The binder, a nanobody, covers a mostly helical surface of a winged helix-turn-helix domain-containing protein from the TACK group, together with the loop at the start of its chain. The patch mixes aromatic and aliphatic side chains with polar ones.

Target sequence: MPRFPSWYIIYQILKGENRVMTEQEIYEKARAIDPMISISDVEKALMKLELNGKIRVYEGSKKGILNVELAEGTSFLTPDEE

Starting nanobody: EVQLVESGGGVVQPGGSLRLSCVASRITRNLNIVAWYRQTPGNQRDWLATILIDGGAEYADSVKGRFTVSRDNAKNTVYLQMNSLRPEDTALYYCRDDLNPYWGQGTLVTVSS

Modelled complex:
């Protein structure tokens, strides 16, 4: 199996799908690439990516369900003209 | 479902080169994270190389330095350039998009003196 870090795999998934994804969807896609990835690995990877400004993580209309999308090259919430 | 189609296999002598191609069966889907595998009869598929969307690549030690994976996003195609081929490289070769993980029929490579 390739020796990519979990956060890098997850970042590539987000780039390939290029849409808002839930944590569960990301987990399912990540396991298709590296079956050893756990949900904890995904949570840590999302934290790392968010802290480094690569993604945005936010709660949607359903409480407790996190939505994830790319920050780079995507629209940010406000400014108004965007 | 979108399967990938492998091509470019054939018969070559040791030390020769081949370039394999990997295309989507439908032109409406982009290739994402693509990996190459090979399989000999009675064995599991062996991973060879992976190319990421940004072009980053990793290789199995057995092929590093001899095989190069590349992508041409304009043609929606991934290539495997195989150089310095050895008889032990004889196998059925597959590509797979790991975000859409279906197996194709593969392309046969035979390296014989």
């Amino acid at each position: 199996m390739p020796r990519f870090p979990s956060w890098y795999i997850i970042y590539q998934i987000l780039k390939g799908e290029n849409r808002v994804m839930t944590e569960q969807e990301i987990y399912e896609k990540a396991r298709a690439i590296d079956p050893m990835i756990s949900i904890s690995d995904v949570e840590k990877a999302l934290m790392k990516l968010e802290l480094n400004g690569k993604i945005r993580v936010y709660e949607g209309s359903k409480k407790g369900i996190l939505n994830v999308e790319l920050a780079e090259g995507t629209s940010f919430l406000t400014p108004d003209e965007e | 479902e979108v399967q990938l189609v492998e091509s470019g296999g054939g018969v070559v002598q040791p030390g020769g080169s081949l370039r394999l191609s990997c295309v989507a069966s439908r032109i409406t889907r982009n290739l994402n994270i693509v990996a190459w595998y090979r399989q000999t009869p009675g064995n599991q598929r062996d991973w060879l190389a992976t190319i990421l969307i940004d072009g980053g690549a990793e290789y199995a030690d057995s092929v590093k330095g001899r095989f190069t994976v590349s992508r041409d996003n304009a043609k929606n195609t991934v290539y495997l350039q195989m150089n310095s081929l050895r008889p032990e490289d004889t196998a059925l070769y597959y590509c797979r998009d790991d975000l859409n993980p279906y197996w194709g029929q593969g392309t046969l490579v035979t390296v014989s003196s």

Residues are numbered sequentially along each chain, not by an antibody convention, and both chains have an Ile33. The nanobody's second binding loop, CDR2, lies across the target's Pro2, Phe4, Tyr8, Gln12 and Lys15. CDR1 meets the target's Gln12 and Ile33, while CDR3 reaches its Ile13, Gly16, Lys29 and Ile33. Framework residue Trp47 rests on the target's Met1 and Pro2.

All structures and binding effects here are computed predictions, and experiments might show otherwise. Each round makes substitutions in the binder, starting from the best design so far.

## Round 1

Ile53→Pro + Glu58→Trp gives a far poorer predicted binder. Ile53 had touched the target's Lys15 and made a backbone hydrogen bond to its Gln12, while Glu58 lay against its Phe4. The variant cannot be placed reliably. Proline may distort the loop backbone, or tryptophan may be too bulky, and neither is kept.

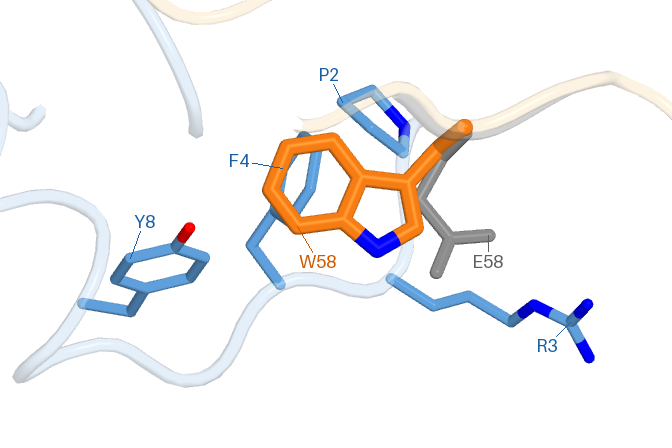
Glu58→Trp overlaid on the earlier pose, with the old side chain gray, the new one orange, and target Pro2, Arg3, Phe4 and Tyr8 blue. Only one of the repeated predictions is pictured each time, with dashes for its possible hydrogen bonds; the description keeps to bonds found in a majority of the models.

## Round 2

With Ile53→His + Asp54→Trp, the modelled interface deteriorates sharply. Asp54 had hydrogen-bonded to the target's Tyr8 and Gln12, and an indole cannot accept hydrogen bonds as a carboxylate does. That could explain why no clear binding mode emerges, although histidine beside the target's Lys15 may contribute.

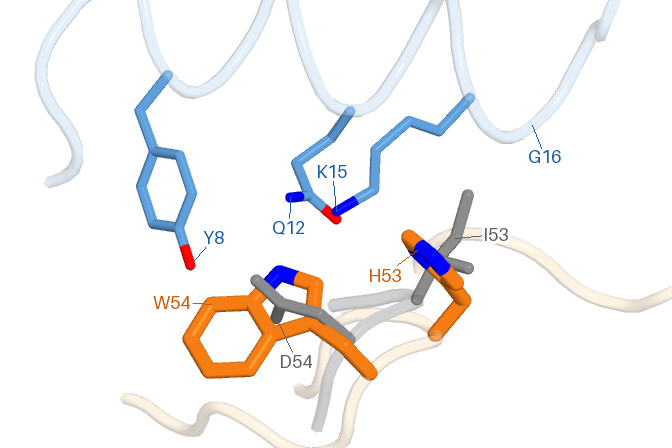
Ile53→His + Asp54→Trp overlaid on the earlier pose, near target Tyr8, Gln12 and Lys15.

## Round 3

The Thr50→Lys + Asp54→Gly variant is expected to be a much weaker binder, and its position is uncertain. Glycine removes the side chain that bonded to the target's Tyr8 and Gln12. Lysine puts a long, charged group where threonine met the target's nonpolar Pro2 and Phe4. Either could be costly.

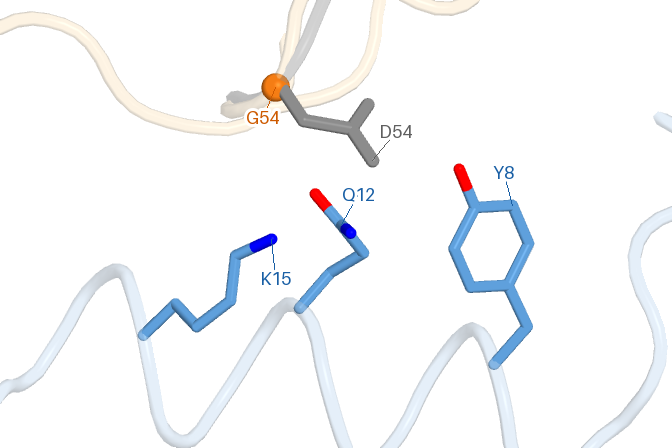
Asp54→Gly superimposed on the earlier pose, with target Tyr8, Gln12 and Lys15.

## Round 4

Leu99→Asn + Pro101→Glu makes a poorer predicted binder. Leu99 had nestled against the target's Ile13, Gly16 and Lys29, with a backbone hydrogen bond to the last, whereas Pro101 made no consistent contact. No dependable arrangement is found. Polar asparagine probably replaces leucine's packing poorly, and losing proline may loosen CDR3.

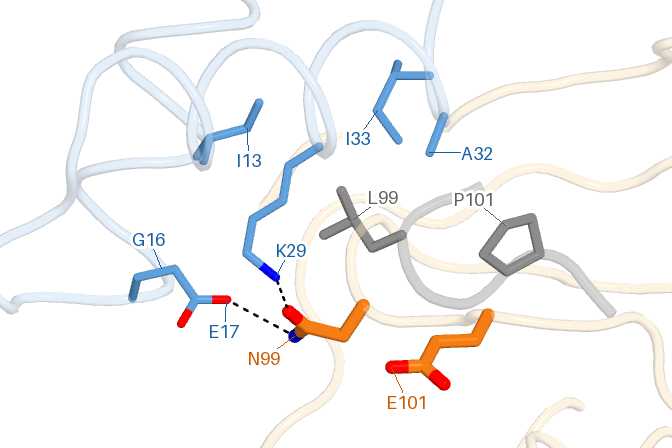
Leu99→Asn + Pro101→Glu beside target Ile13, Gly16, Glu17 and Lys29.

## Round 5

The modelled interface deteriorates greatly with Ile33→Ala + Ile53→Leu, leaving the docking unresolved. The binder's Ile33 had pressed against the target's Gln12 and Ile33, a gap that alanine's methyl group is unlikely to fill. Leucine is the milder substitution chemically, but this pair does not separate their effects.

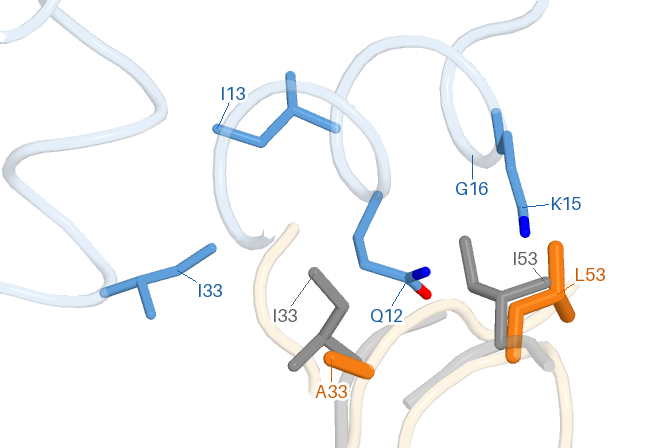
Ile33→Ala + Ile53→Leu overlaid on the earlier pose, near target Gln12, Lys15 and Ile33.

## Round 6

Ile33→Leu + Asp98→Lys is expected to yield a much weaker binder. Both original residues touched the target's Ile33, and the variant has no trustworthy placement. Leucine keeps the volume but moves the branch point, while lysine reverses a charge, so either shape or electrostatics could be responsible. The starting nanobody remains the best design so far.

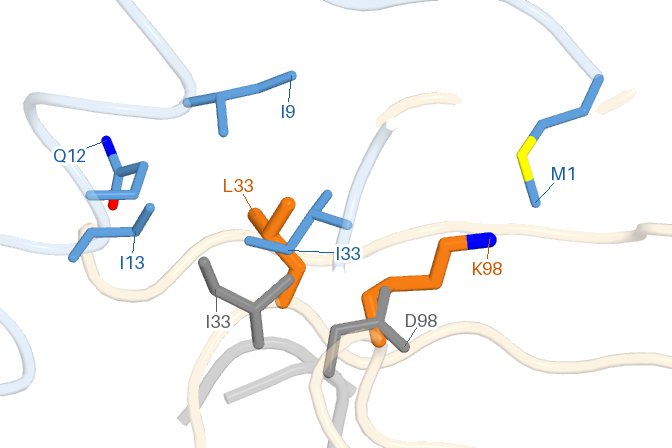
Ile33→Leu + Asp98→Lys with target Ile9, Gln12, Ile13 and Ile33.

## Round 7

Leu52→Phe + Glu58→Met gives a far better predicted binder. Leu52 had contacted the target's Phe4, Tyr8 and Gln12. Phe52 keeps those partners and extends to the target's Ile9 and Ile33, suggesting that the larger ring fills a hydrophobic hollow more completely. Met58 lies against the target's Phe4 as glutamate did, but without bringing a charge to that nonpolar ring.

Elsewhere, the binder's Asn32 gains contact with the target's Gly16, and its Leu99 with the target's Glu17, while its Thr50 loses touch with Phe4. The gain cannot be assigned to either substitution alone, and both are carried forward.

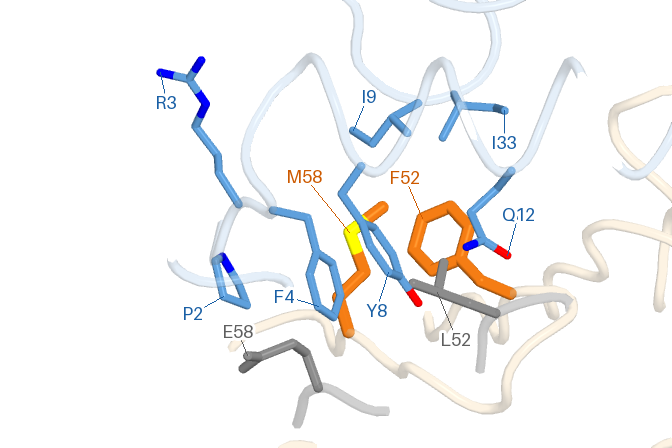
Leu52→Phe + Glu58→Met among target Phe4, Tyr8, Ile9, Gln12 and Ile33.

## Round 8

Asn32→Lys + Gly56→Ile leaves predicted binding about the same. Lys32 keeps the contact with the target's Gly16 and adds a hydrogen bond to its backbone, and the binder's Ile53 now reaches Gly16 too. Ile56 rests on the target's Phe4 and Tyr8, which glycine only grazed. However, the binder's Asp54 loses its packing against Tyr8 and its backbone hydrogen bond to the target's Gln12. Gains and losses may cancel, and the pair is not adopted.

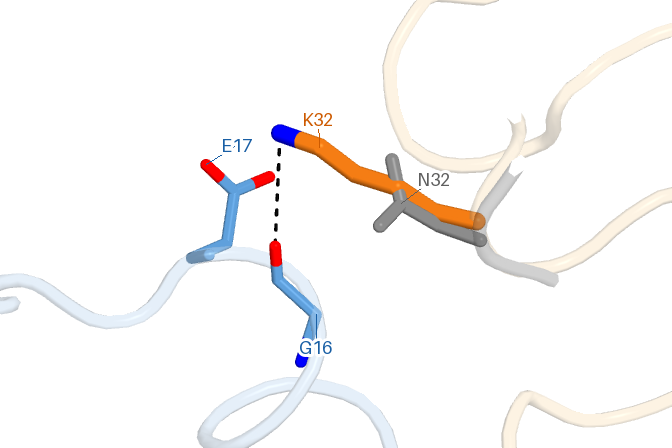
Asn32→Lys beside target Gly16 and Glu17.

## Round 9

The Phe52→Leu + Met58→Leu variant is expected to be a much weaker binder. It gives up the ring that reached the target's Ile9 and Ile33, and has no well-defined binding mode. Since it differs from the starting nanobody only at position 58, branched leucine may also sit awkwardly against the target's Phe4.

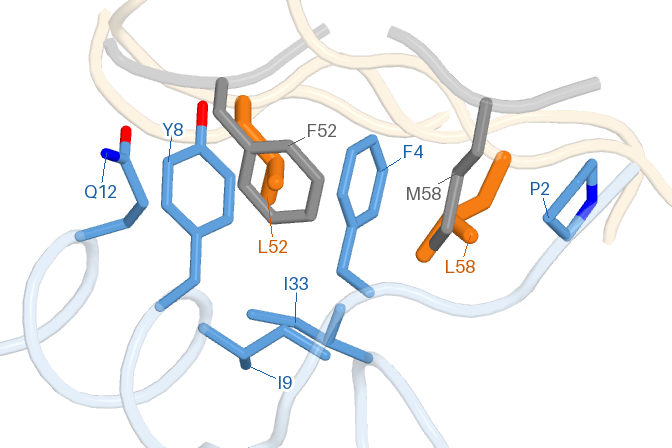
Phe52→Leu + Met58→Leu with target Phe4, Tyr8, Ile9 and Ile33.

## Round 10

After Ile33→Tyr + Asp54→Glu, the modelled interface deteriorates severely, and no convincing fit remains. Tyrosine may crowd the space that isoleucine occupied among the target's Gln12, Ile13 and Ile33. Glutamate preserves the charge, but its extra carbon could carry the carboxylate past the target's Tyr8 and Gln12.

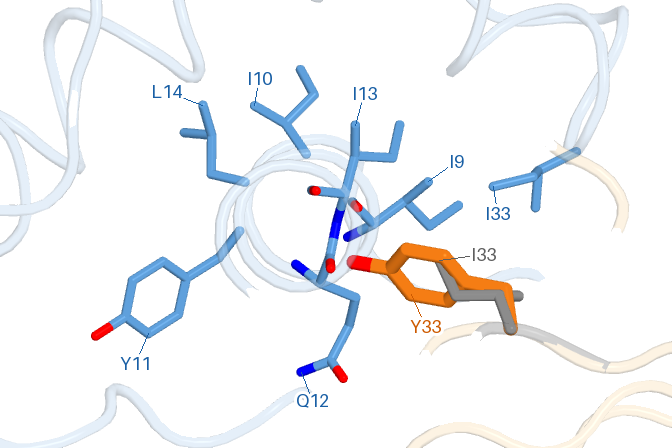
Ile33→Tyr superimposed on the earlier pose, among target Ile9, Gln12, Ile13 and Ile33.

## Round 11

Asp54→Asn + Ala57→Phe produces a much poorer predicted binder, with no reliable orientation. Asparagine has aspartate's size but lacks its charge and trades an acceptor for a donor, which may upset the bonds to the target's Tyr8 and Gln12. Ala57 only brushed the target's Phe4, and a large ring there might disturb CDR2.

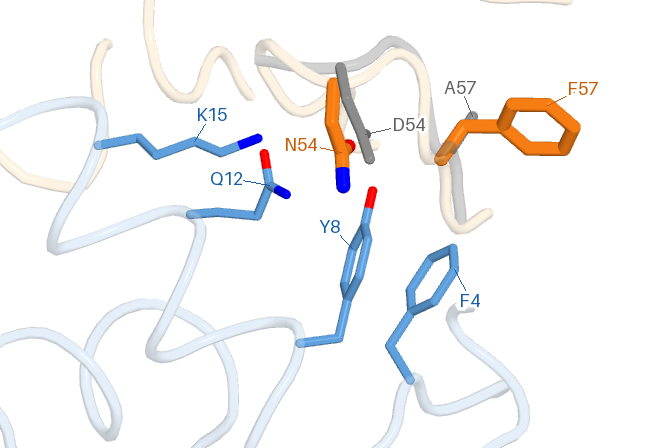
Asp54→Asn + Ala57→Phe overlaid on the earlier pose, near target Phe4, Tyr8 and Gln12.

## Round 12

With Tyr59→Trp + Arg96→Gly, the nanobody is expected to be a far weaker binder and cannot be positioned with confidence. Tyr59 made only glancing contact with the target's Pro2, as did Arg96 with its Ala32. These contacts do not explain so large a loss.

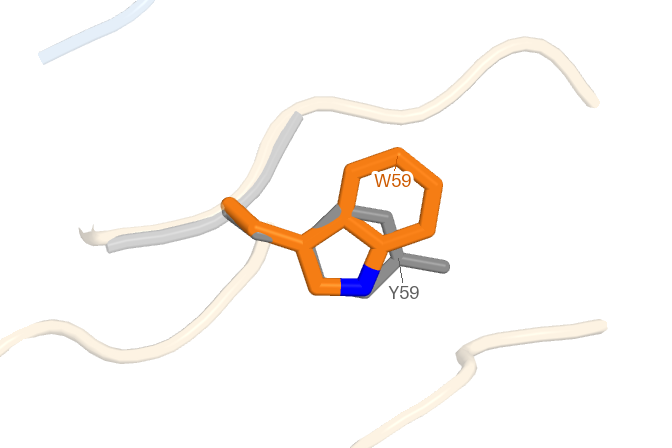
Tyr59→Trp overlaid on the earlier pose, with no target residue close enough to draw.

## Round 13

Asn32→His + Ile33→Phe results in a far poorer predicted binder, whose docking is unclear. As in round 10, an aromatic ring replaces the isoleucine that fitted against the target's Gln12, Ile13 and Ile33, which suggests limited room. Histidine could also disturb the contact with the target's Gly16.

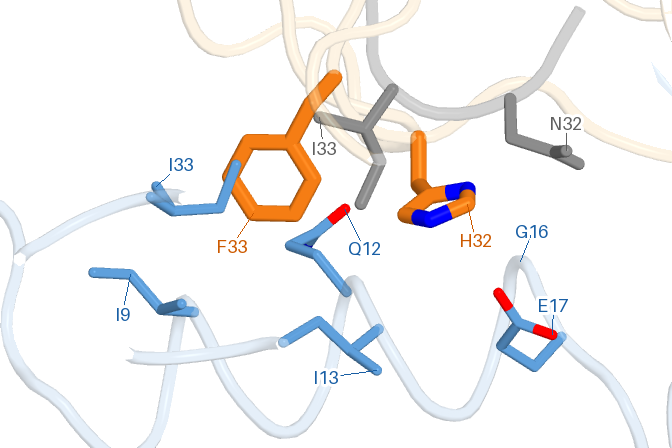
Asn32→His + Ile33→Phe near target Gln12, Ile13, Gly16 and Ile33.

## Round 14

Under Ile53→Leu + Asp54→Leu, the modelled interface deteriorates steeply and has no settled geometry. Position 53, next to the target's Lys15, stays aliphatic. At position 54, leucine roughly copies aspartate's outline, but its side chain cannot hydrogen-bond to the target's Tyr8 or Gln12, making this the likelier cause.

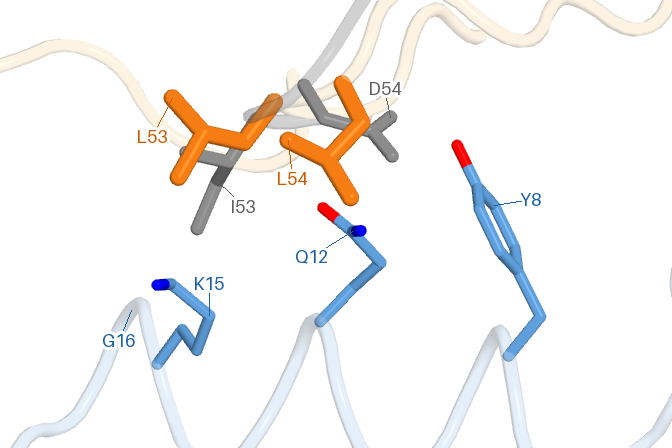
Ile53→Leu + Asp54→Leu beside target Tyr8, Gln12 and Lys15.

## Round 15

Ile33→Val + Gly56→Met is expected to make a much weaker binder. Val33 still touches the target's Ile33 but no longer reaches its Gln12 or Ile13. Met56 settles against the target's Phe4 and Tyr8, which glycine hardly met, yet the binder's Ile53 and Asp54 lose their hydrogen bonds to Gln12. The added packing apparently cannot offset these losses, whichever substitution causes them.

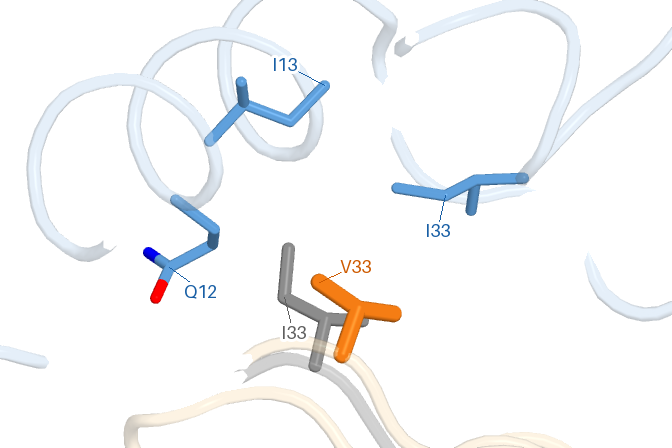
Ile33→Val facing target Gln12, Ile13 and Ile33.

## Round 16

The Phe52→Gln + Tyr59→Trp variant is a far poorer predicted binder, and its placement is doubtful. Glutamine offers a polar amide to the largely nonpolar hollow lined by the target's Phe4, Tyr8, Ile9 and Ile33. Tyr59 scarcely reached the target, but tryptophan also replaced it in round 12 and may share the blame.

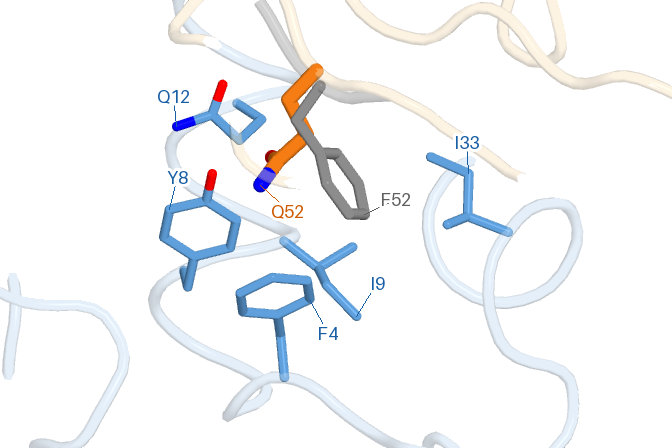
Phe52→Gln superimposed on the earlier pose, among target Phe4, Tyr8, Ile9 and Ile33.

## Round 17

Asn32→Lys + Ile53→Leu is expected to give a stronger binder. Where asparagine simply touched the target's Gly16, Lys32 again adds a hydrogen bond to its backbone. Leu53 retains the backbone hydrogen bond to the target's Gln12 and the contact with its Lys15, and now also leans against Gln12. The binder's Asp54 loses its backbone bond to Gln12 but keeps its side-chain bonds.

Lys32 brought no net gain alongside Ile56, so either leucine helps here or Ile56 masked a benefit there. The result also suggests that the losses in rounds 5 and 14 came mainly from Ala33 and Leu54. Lys32 and Leu53 join the best design so far.

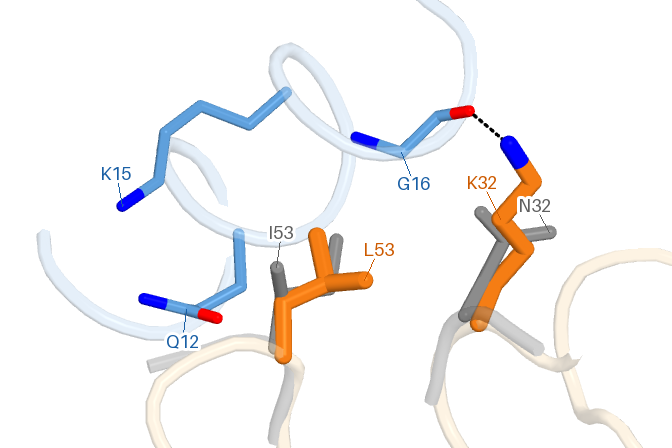
Asn32→Lys + Ile53→Leu with target Gln12, Lys15 and Gly16.

## Round 18

With Ile33→Met + Ala57→Thr, the modelled interface deteriorates greatly, and the nanobody docks differently. Met33 meets the target's Trp7, Tyr8 and Tyr11 instead of its Gln12, Ile13 and Ile33. Position 57, formerly just within reach of the target's Phe4, makes a backbone hydrogen bond to its Asn52. These new contacts seem a poor exchange for the old ones, and the pair is discarded.

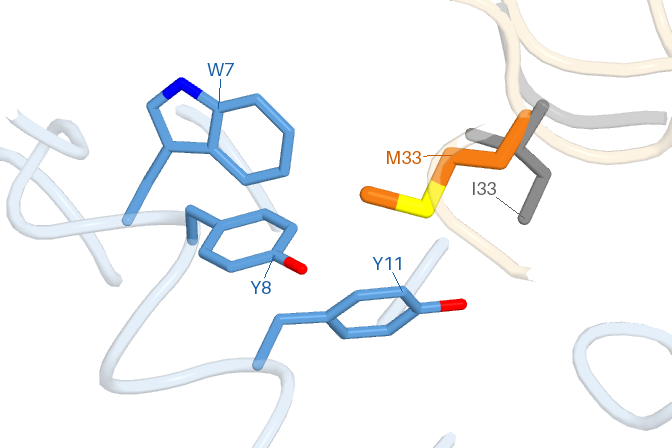
Ile33→Met with the old binder overlaid on the new pose, near target Trp7, Tyr8 and Tyr11.

## The resulting design

The best design overall comes from round 17 and carries Asn32→Lys + Leu52→Phe + Ile53→Leu + Glu58→Met. It is a far better predicted binder than the starting nanobody, although its interface is modelled with only moderate confidence.

Final sequence: EVQLVESGGGVVQPGGSLRLSCVASRITRNLKIVAWYRQTPGNQRDWLATIFLDGGAMYADSVKGRFTVSRDNAKNTVYLQMNSLRPEDTALYYCRDDLNPYWGQGTLVTVSS

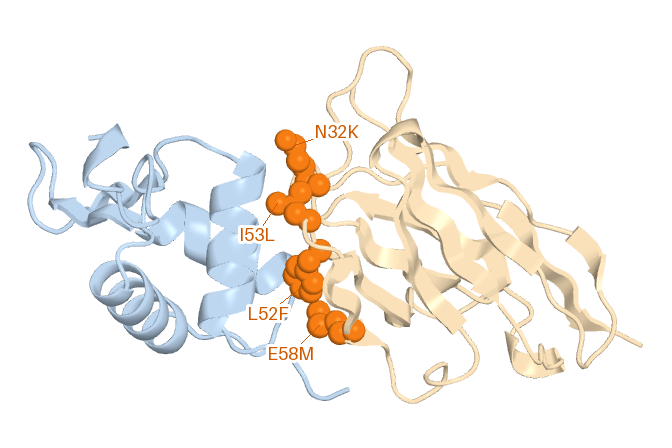
The final complex, with the target pale blue, the binder pale orange, and side chains that differ from the start as orange spheres.

The predictions favor a binder that surrounds the target's Gln12 with close packing and hydrogen bonds. In CDR2, this means an aromatic Phe52 reaching into the hydrophobic hollow, an aliphatic Leu53 along the target's Gln12 and Lys15, a short, acidic Asp54 bonded to its Tyr8 and Gln12, and a flexible, nonpolar Met58 on its Phe4. In CDR1, they favor isoleucine at position 33 and accommodate Lys32 bonded to the backbone of the target's Gly16. In CDR3, they favor keeping Asp98 beside the target's Ile33 and hydrophobic Leu99 against its Ile13 and Lys29.

Because the substitutions came in pairs, these individual preferences are inferences. The clearest thing to avoid is replacing the binder's Ile33 or Asp54, since every variant that does so, even conservatively, is a much poorer predicted binder. The predictions also disfavor variants that give up the ring at position 52, and show no net benefit from bulk at position 56, where extra packing comes with lost hydrogen bonding to the target's Gln12.